# Designing an antibody Fv against an XRE family regulator

The binder covers a largely helical surface, with both charged and nonpolar side chains, on an XRE family transcriptional regulator from the Terrabacteria group. Every structure and outcome here is computed, and none is measured.

Target sequence, possibly a single domain: MNKQEFQEKYGMELKIARVRKKLTQEQLAEKIDSSSVYIGYVERGLQCPTIYQFLKIANALNINIKDFFKDFLD

Starting Fv: VH: EVQLVQSGAEVKKPGESLKISCKGSGYTFTYDEVGWVRQMPGKGLEWMGVINPDNSDTRYSPSFQGQVTISADKSISTAYLQWSSLKASDTAMYYCARDGVREIGGVYTTGMDVWGKGTTVTVSS VL: QSVLTQPPSASGTPGQRVTISCSGSSSNSITGGVYWYQQLPGTAPKLFIYRNNNRPSGVPDRFSGSKSGTSASLAISGLRSEDEADYYCAALDSSLDAIVFGTGTKVTVL

The two are predicted to dock like this:
Amino acid sequence: MNKQEFQEKYGMELKIARVRKKLTQEQLAEKIDSSSVYIGYVERGLQCPTIYQFLKIANALNINIKDFFKDFLD
Amino acid sequence: EVQLVQSGAEVKKPGESLKISCKGSGYTFTYDEVGWVRQMPGKGLEWMGVINPDNSDTRYSPSFQGQVTISADKSISTAYLQWSSLKASDTAMYYCARDGVREIGGVYTTGMDVWGKGTTVTVSS
Amino acid sequence: QSVLTQPPSASGTPGQRVTISCSGSSSNSITGGVYWYQQLPGTAPKLFIYRNNNRPSGVPDRFSGSKSGTSASLAISGLRSEDEADYYCAALDSSLDAIVFGTGTKVTVL
């Protein structure tokens, strides 16, 4: 999986996780002290979050990290 | 039932303004983006732009930047497409579509999965 | 600006397999997943394939999608008369942060 494929898949999984928690992009951004513009870029696969930013997102969404990344590696 | 209900057909003259609407129901309007798609008579689909109704963050196709305004009123679950001065070349069908996430039986669908029926705009002298 | 090129038409007899190509003009025009929409005459488009090869609920399994490099493909196996429609690919152009539709393919059932 190259970087672009990773970002596309990551962005899609993040969007699903957020909508499942019934949060808007603005509400998620507020929970992690970020901006809705940034959340939008990540969800569209245009940016790759740092590990720190992902951990804040995972805490805010109560993400099981194993389940989230289950199908990322071939 | 998730629906996007669009305003009725419009017949206008060049130079007139117009604002058409797209009302969402059956889902939380602020969770997903609303996109606008133009289809000129006998032609293909053209993505015009999209809005996040929660904060009114808007993105436009370069072909439509400065040509139209996309807006939303989240208190009534409605998105809008508007022209300050119509041209004959604006004659087209205009669709709105939800760009969102939908779960059915553990399967998640993304993309423009719900479309309005379209609003026909005719601009002629 | 990016263009997603499709053949203007494709045709087959009932039961045949029809394949529609979707080609990007640059490598960054299909970096997001590729989507396919069916448009029956006089109706709004309907999502048939999302993120390259996934079918929404209710879309027959005879529709399949694939992507390779800057090109994507929609295949219709077991062609039926109700498949006669216009088909559009779509993708996010990452350099423009804008969705681009393909030029469209009219499928005719002979």

H: and L: mark the binder's heavy and light chains, and unprefixed residues belong to the target. Numbering is sequential along each chain and follows no antibody scheme. Each variant is built on the best design so far and compared with it.

## 1. Position L:32

This variant has arginine in place of L:Gly32, whose backbone hydrogen-bonds to Glu8 from CDR-L1. For predicted binding, the change is neutral, and it is not kept. Arginine lies against Glu8 without forming a salt bridge and loses the backbone bond, apparently an even trade.

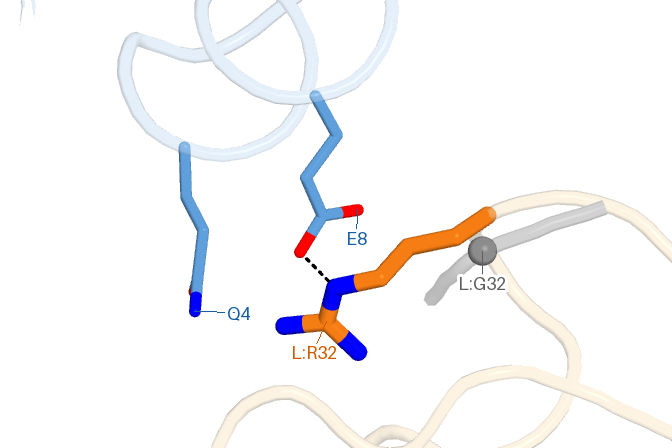
Arginine in place of L:Gly32 near Gln4 and Glu8, with the old side chain gray, the new one orange and target residues blue. Dashes in these pictures mark polar contacts in a single prediction; some don't hold up in repeat predictions, and the text doesn't count them.

## 2. Position H:100

Glutamate goes in place of H:Gly100, a CDR-H3 residue that grazes Lys15. Following this change, predicted binding is sharply reduced, and glycine stays. No reliable pose emerges. Although glutamate complements lysine in charge, the loop may need glycine's small size or flexibility.

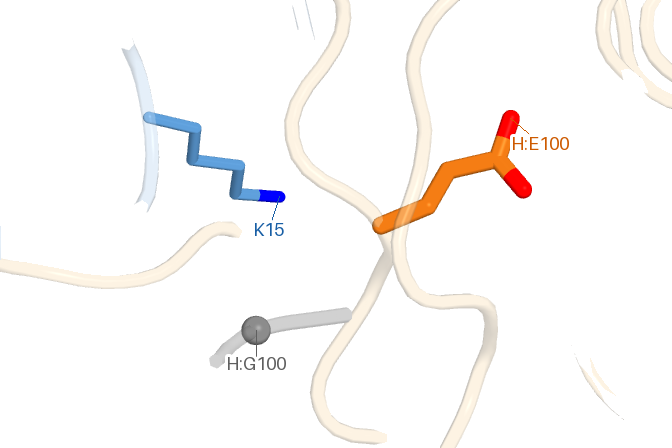
Glutamate in place of H:Gly100, near Lys15.

## 3. Position L:32

Lysine in place of L:Gly32 alters the residue whose backbone bonds to Glu8. The computed verdict is detrimental, and the change is dropped. The binder has no well-defined placement. Arginine was tolerated, so positive charge alone does not explain the loss.

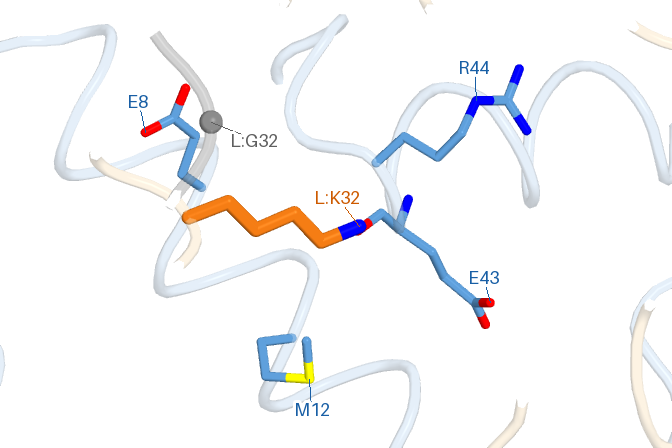
Lysine in place of L:Gly32, with Glu8, Met12, Glu43 and Arg44.

## 4. Positions H:30, H:55 and L:94

This variant has isoleucine in place of H:Thr30, aspartate in place of H:Asn55 and aspartate in place of L:Ser94. The asparagine hydrogen-bonds to Ser36, while the threonine brushes Thr24 and the serine Leu46. With these changes, the binder's hold is predicted to loosen greatly, and none is kept. The pose is uncertain, and no single change can be blamed.

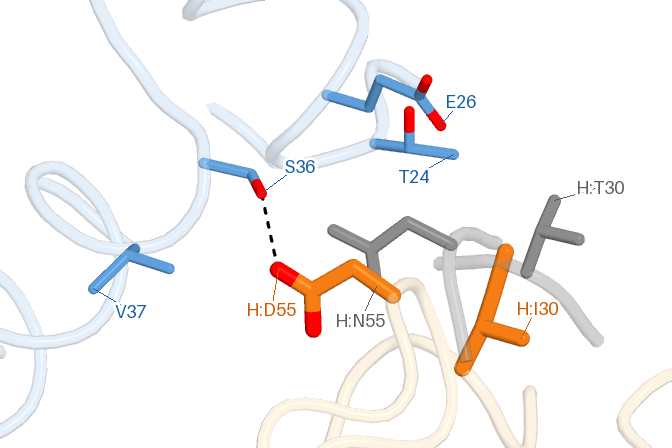
Aspartate at H:55 and isoleucine at H:30, with Thr24, Glu26, Ser36 and Val37.

## 5. Positions H:57 and L:94

Serine goes in place of H:Asp57, which skims Val37, and glutamine in place of L:Ser94, which skims Leu46. For modelled binding, the pair is neutral and is set aside. Serine makes no lasting contact, while glutamine hydrogen-bonds to Gln4 and rests on Leu46. These positions probably lie at a forgiving edge of the interface.

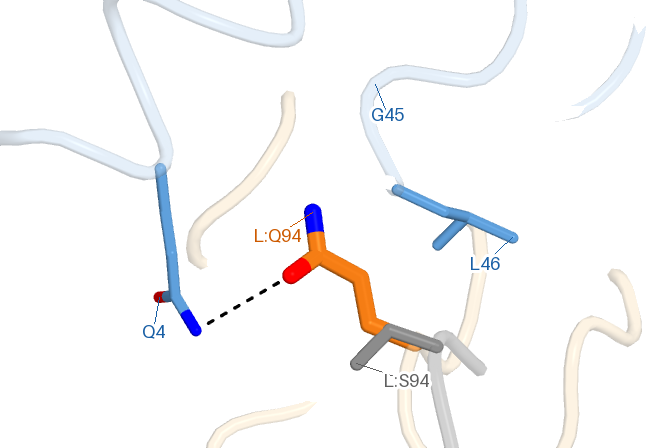
Glutamine in place of L:Ser94, with Gln4, Gly45 and Leu46.

## 6. Position H:108

This variant has leucine in place of H:Tyr108, a CDR-H3 residue that lies against Ile16 and Arg20 and hydrogen-bonds to the latter. Following the change, predicted binding is greatly enhanced, making this the best design so far.

Leucine keeps the Ile16 contact and gives up Arg20. H:Asp32 gains a salt bridge to Lys15, H:Asp99 gains a backbone hydrogen bond to it, and H:Tyr31 takes over Val19 from H:Val101. The smaller, nonpolar side chain probably lets the neighboring loops settle better against the helix.

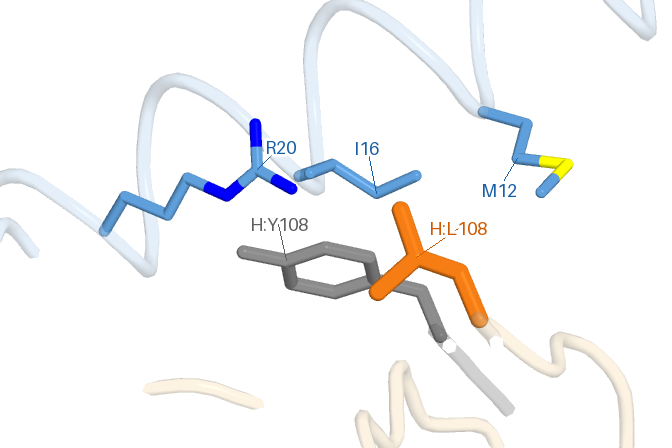
Leucine in place of H:Tyr108, with Met12, Ile16 and Arg20.

## 7. Positions H:59, H:108 and L:32

Glutamate goes in place of H:Arg59, threonine in place of H:Leu108 and tyrosine in place of L:Gly32. The old residues respectively press on the like-charged Arg44, rest on Ile16, and graze Gln4, Glu5 and Glu8. The computed verdict is strongly detrimental, and all are discarded. No dependable pose results. Threonine may cover Ile16 poorly, but its effect is not isolated.

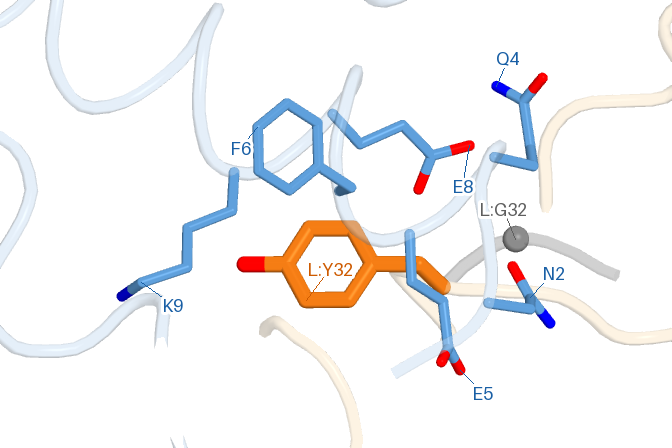
Tyrosine in place of L:Gly32, near Gln4, Glu5 and Glu8.

## 8. Positions H:31, H:108 and L:94

This variant has methionine in place of H:Tyr31, glycine in place of H:Leu108 and aspartate in place of L:Ser94. The tyrosine lies along Val19, Lys22, Leu23 and Thr24, with hydrogen bonds to Arg18 and Lys22. The leucine covers Ile16, and the serine brushes Gln4 and Leu46.

With these changes, the hold is expected to loosen greatly, so none carries forward. The model finds no convincing pose. Losing both the aromatic ring and the leucine side chain plausibly removes too much packing.

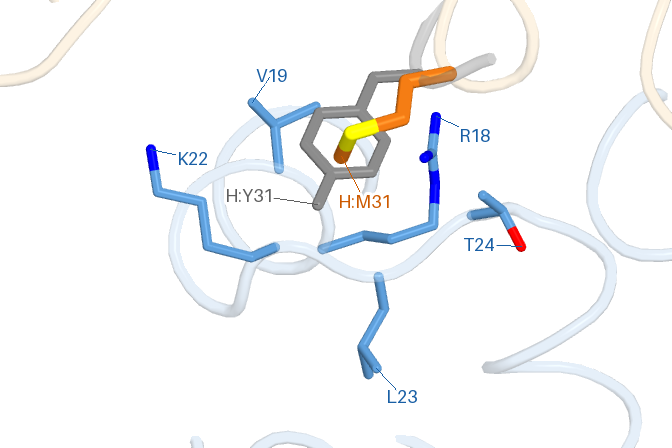
Methionine in place of H:Tyr31, with Arg18, Val19, Lys22, Leu23 and Thr24.

## 9. Positions H:54 and H:108

Serine goes in place of H:Asp54, which hydrogen-bonds to Thr24 and the backbone of the like-charged Glu26. Tyrosine goes in place of H:Leu108, which rests on Ile16. For predicted binding, the pair is strongly detrimental and is dropped.

Serine still touches Thr24 but loses the hydrogen bonds. Tyrosine regains Arg20, while the H:Asp32 bridge to Lys15 and the H:Tyr31 contacts with Arg18 and Val19 disappear. This largely mirrors variant 6, pointing to the tyrosine, though serine may contribute.

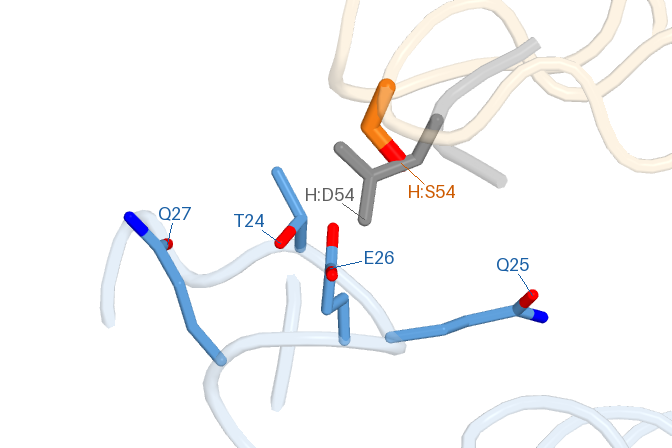
Serine in place of H:Asp54, with Thr24, Gln25, Glu26 and Gln27.

## 10. Positions H:52, H:55 and L:97

This variant has serine in place of H:Asn52, tryptophan in place of H:Asn55 and glutamate in place of L:Asp97. The asparagines hydrogen-bond to Gln25 and Ser36 respectively, and the aspartate pairs with Arg44 and touches Leu46. Following these changes, predicted binding is essentially unaltered, and they are not kept.

Serine and tryptophan both bond to Gln25, and the tryptophan ring covers Ser36 and Val37. Glutamate bonds to Tyr41 instead of Arg44. H:Asp32 and H:Asp99 lose their bonds to Lys15, so gains and losses may cancel.

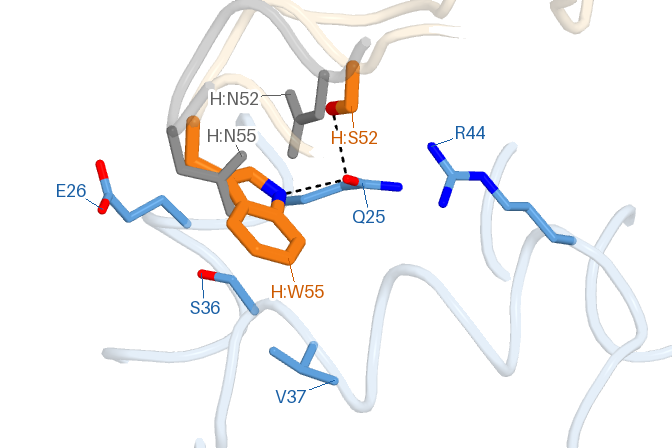
Tryptophan at H:55 and serine at H:52, with Gln25, Ser36 and Val37.

## 11. Positions H:32, H:101 and L:50

Serine goes in place of H:Asp32, the salt-bridge partner of Lys15, and tyrosine in place of H:Val101, which sits on Lys15 and Ile16. Methionine goes in place of L:Tyr50, a framework residue without stable target contact. The computed verdict is strongly detrimental, and all are dropped. The binder's placement is unresolved. The missing charge or crowding at H:101 could be responsible.

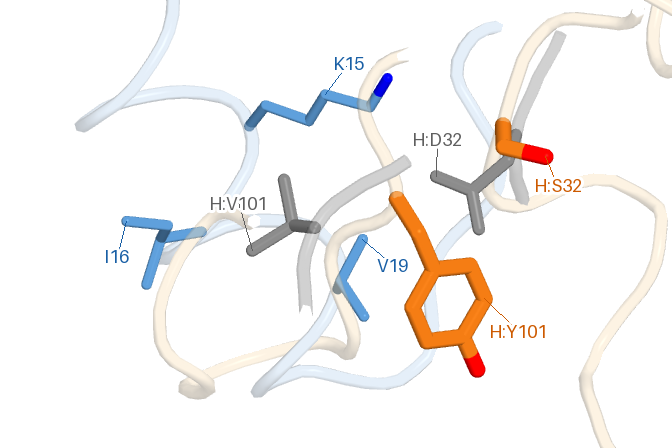
Tyrosine at H:101 and serine at H:32, with Lys15, Ile16 and Val19.

## 12. Positions H:99, L:33 and L:92

This variant has glutamate in place of H:Asp99 and phenylalanine in place of both L:Gly33 and L:Leu92. The aspartate and glycine make backbone hydrogen bonds to Lys15 and Glu8 respectively, and the leucine grazes Gln4, Glu8, Arg44 and Leu46. With these changes, the hold is predicted to tighten, and this becomes the best design so far.

L:Phe33 keeps the backbone bond and spreads over Glu5, Glu8, Lys9 and Met12. L:Phe92 meets Glu8, Arg44 and Leu46, while H:Glu99 only brushes Lys15. Added packing is the likely benefit, since rings can cover the nonpolar stems of charged side chains, but no change is tested alone.

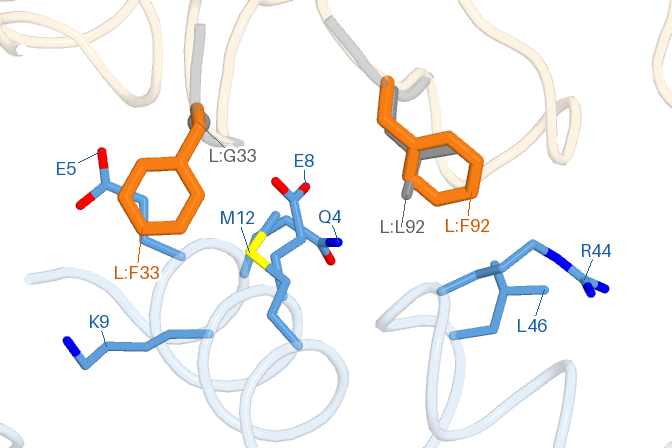
Phenylalanines at L:33 and L:92, with Glu5, Glu8, Lys9, Met12, Arg44 and Leu46.

## 13. Positions L:32 and L:51

Glutamate goes in place of L:Gly32, which skims Gln4, Glu5 and Glu8. Asparagine goes in place of L:Arg51, which rests on Met12 near the like-charged Lys9. For modelled binding, the pair is strongly detrimental and is discarded. No trustworthy pose emerges. The glutamate may repel its acidic neighbors, and the shorter asparagine may leave Met12 less covered.

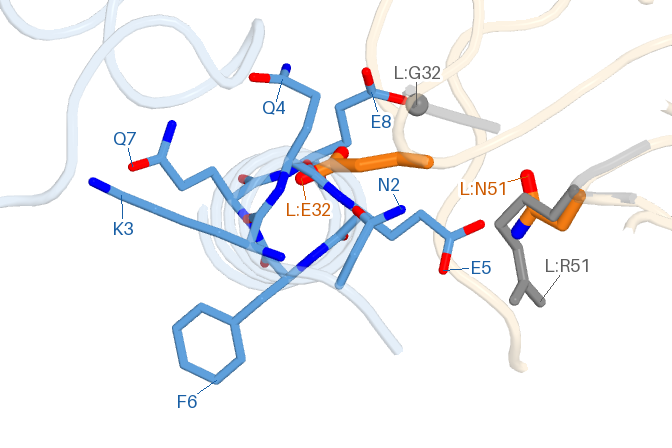
Glutamate at L:32 and asparagine at L:51, with Gln4, Glu5 and Glu8.

## 14. Position H:101

This variant has leucine in place of H:Val101, which nestles against Met12, Lys15 and Ile16. Following the change, predicted binding is sharply reduced, and valine stays. Leucine touches the same residues, so the contacts do not explain the loss. The site may fit only a compact side chain, which would also agree with the tyrosine in variant 11.

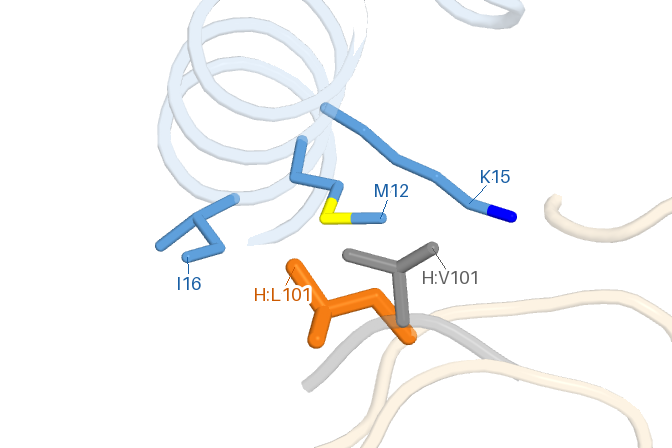
Leucine in place of H:Val101, with Met12, Lys15 and Ile16.

## 15. Positions H:52 and L:32

Glutamate goes in place of H:Asn52, which hydrogen-bonds to Gln25, and aspartate in place of L:Gly32, which grazes Gln4, Glu5 and Glu8. The computed verdict is strongly detrimental, and neither is kept. The pose is indeterminate. As in variant 13, an acid at L:32 may be repelled, although H:Glu52 could also be at fault.

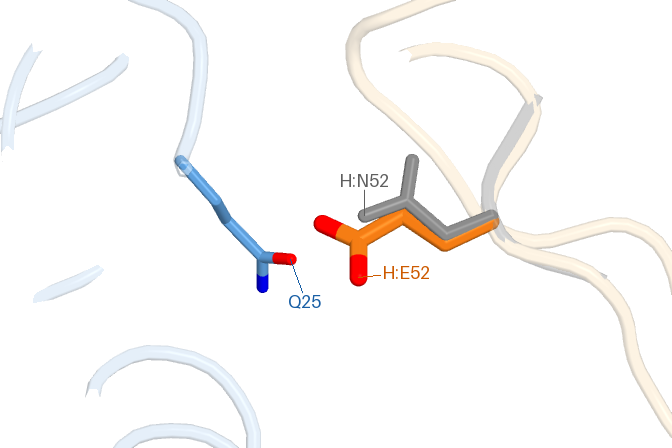
Glutamate in place of H:Asn52, near Gln25.

## 16. Positions H:59 and L:92

This variant has tyrosine in place of H:Arg59, which presses on the like-charged Arg44, and leucine in place of L:Phe92, which touches Glu8, Arg44 and Leu46. With both present, the hold is expected to tighten, giving a new best design so far.

Tyrosine lies against Tyr41 and Arg44, and leucine retains Glu8 and Leu46. H:Glu33 reaches Arg44 and H:Asp57 bonds to Ser36, while L:Asp97 loses its salt bridge. Relief of repulsion at Arg44 is a plausible reason, though the changes come together.

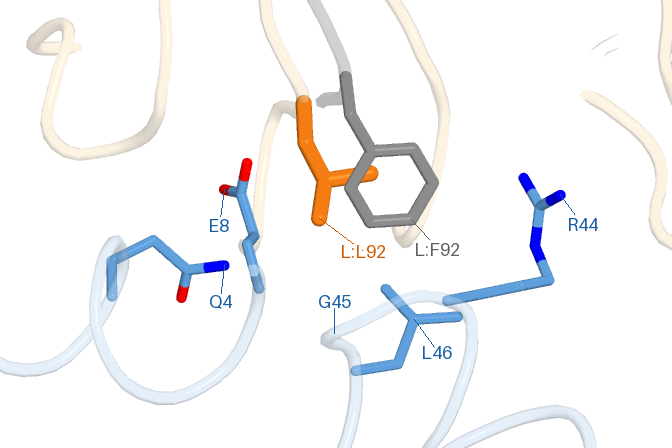
Leucine in place of L:Phe92, with Glu8, Arg44 and Leu46.

## 17. Positions H:59 and L:32

Arginine goes in place of both H:Tyr59, which lies on Tyr41 and Arg44, and L:Gly32, which brushes Gln4, Glu5 and Glu8. For predicted binding, the pair is detrimental and is dropped.

L:Arg32 forms a salt bridge with Glu8 and bonds to the Gly45 backbone, but H:Arg59 again puts positive charge beside Arg44. Since arginine at L:32 was neutral earlier, H:59 is the likelier cause.

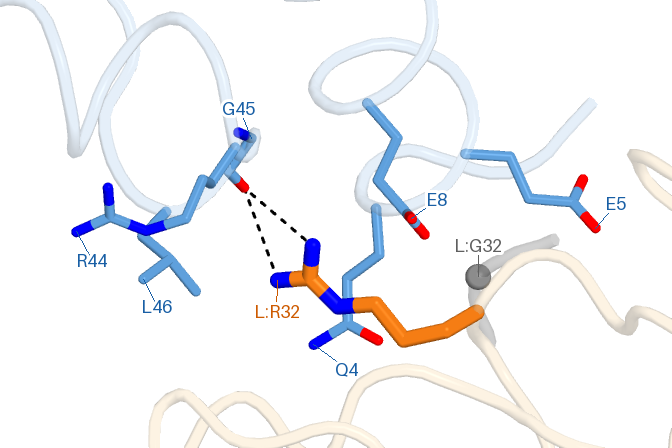
Arginine in place of L:Gly32, with Gln4, Glu8 and Gly45.

## 18. Positions H:52, H:57 and H:59

This variant has glutamine in place of H:Asn52, alanine in place of H:Asp57 and isoleucine in place of H:Tyr59. The first two old residues hydrogen-bond to Gln25 and Ser36 respectively, and the tyrosine covers Tyr41 and Arg44. Following these changes, predicted binding is about the same, and they are not kept.

Glutamine merely touches Gln25, alanine makes no lasting contact, and isoleucine rests on Tyr41. The hydrogen bonds appear dispensable, and H:59 may not need a ring.

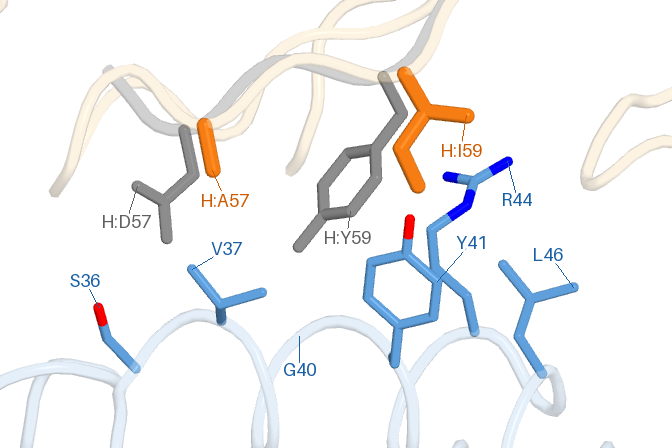
Isoleucine at H:59 and alanine at H:57, with Ser36, Tyr41 and Arg44.

## What the target wants from a binder

The best design overall is variant 16, predicted to bind far better than the start. It carries H:Tyr59, H:Glu99, H:Leu108 and L:Phe33, with L:92 back at its original leucine.

Final sequence: VH: EVQLVQSGAEVKKPGESLKISCKGSGYTFTYDEVGWVRQMPGKGLEWMGVINPDNSDTYYSPSFQGQVTISADKSISTAYLQWSSLKASDTAMYYCAREGVREIGGVLTTGMDVWGKGTTVTVSS VL: QSVLTQPPSASGTPGQRVTISCSGSSSNSITGFVYWYQQLPGTAPKLFIYRNNNRPSGVPDRFSGSKSGTSASLAISGLRSEDEADYYCAALDSSLDAIVFGTGTKVTVL

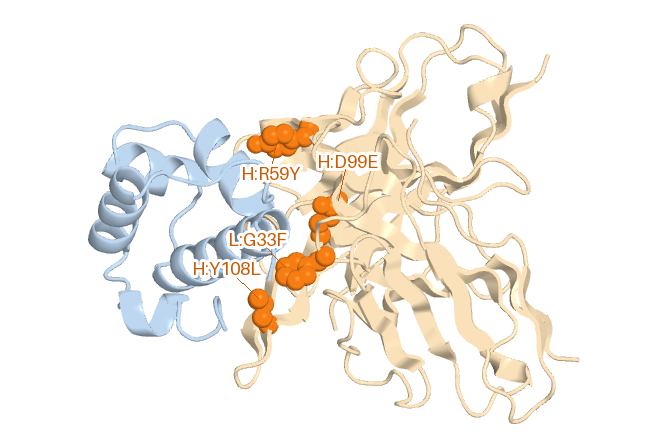
The final complex, with the target pale blue, the binder pale orange and side chains that differ from the start as orange spheres.

The predictions favor modestly sized nonpolar side chains over Met12 and Ile16: valine at H:101 and leucine at H:108, which rests on Met12 in the final model. Alongside, H:Tyr31 covers Val19 and H:Asp32 pairs with Lys15. A phenylalanine at L:33 lies across Glu5, Glu8 and Lys9, though it was only tested with other changes.

Around Arg44, they favor an uncharged packing residue at H:59, either tyrosine or isoleucine, with H:Glu33 and H:Glu99 supplying salt bridges in the final model. The CDR-H2 contacts with Gln25 and Ser36 tolerate more variety.

The predictions argue against larger side chains at H:101, tyrosine at H:108, glutamate in place of H:Gly100 and lysine at L:32. With less certainty, they also disfavor acids at L:32 and arginine facing Arg44. Extra contacts alone do not ensure better predicted binding.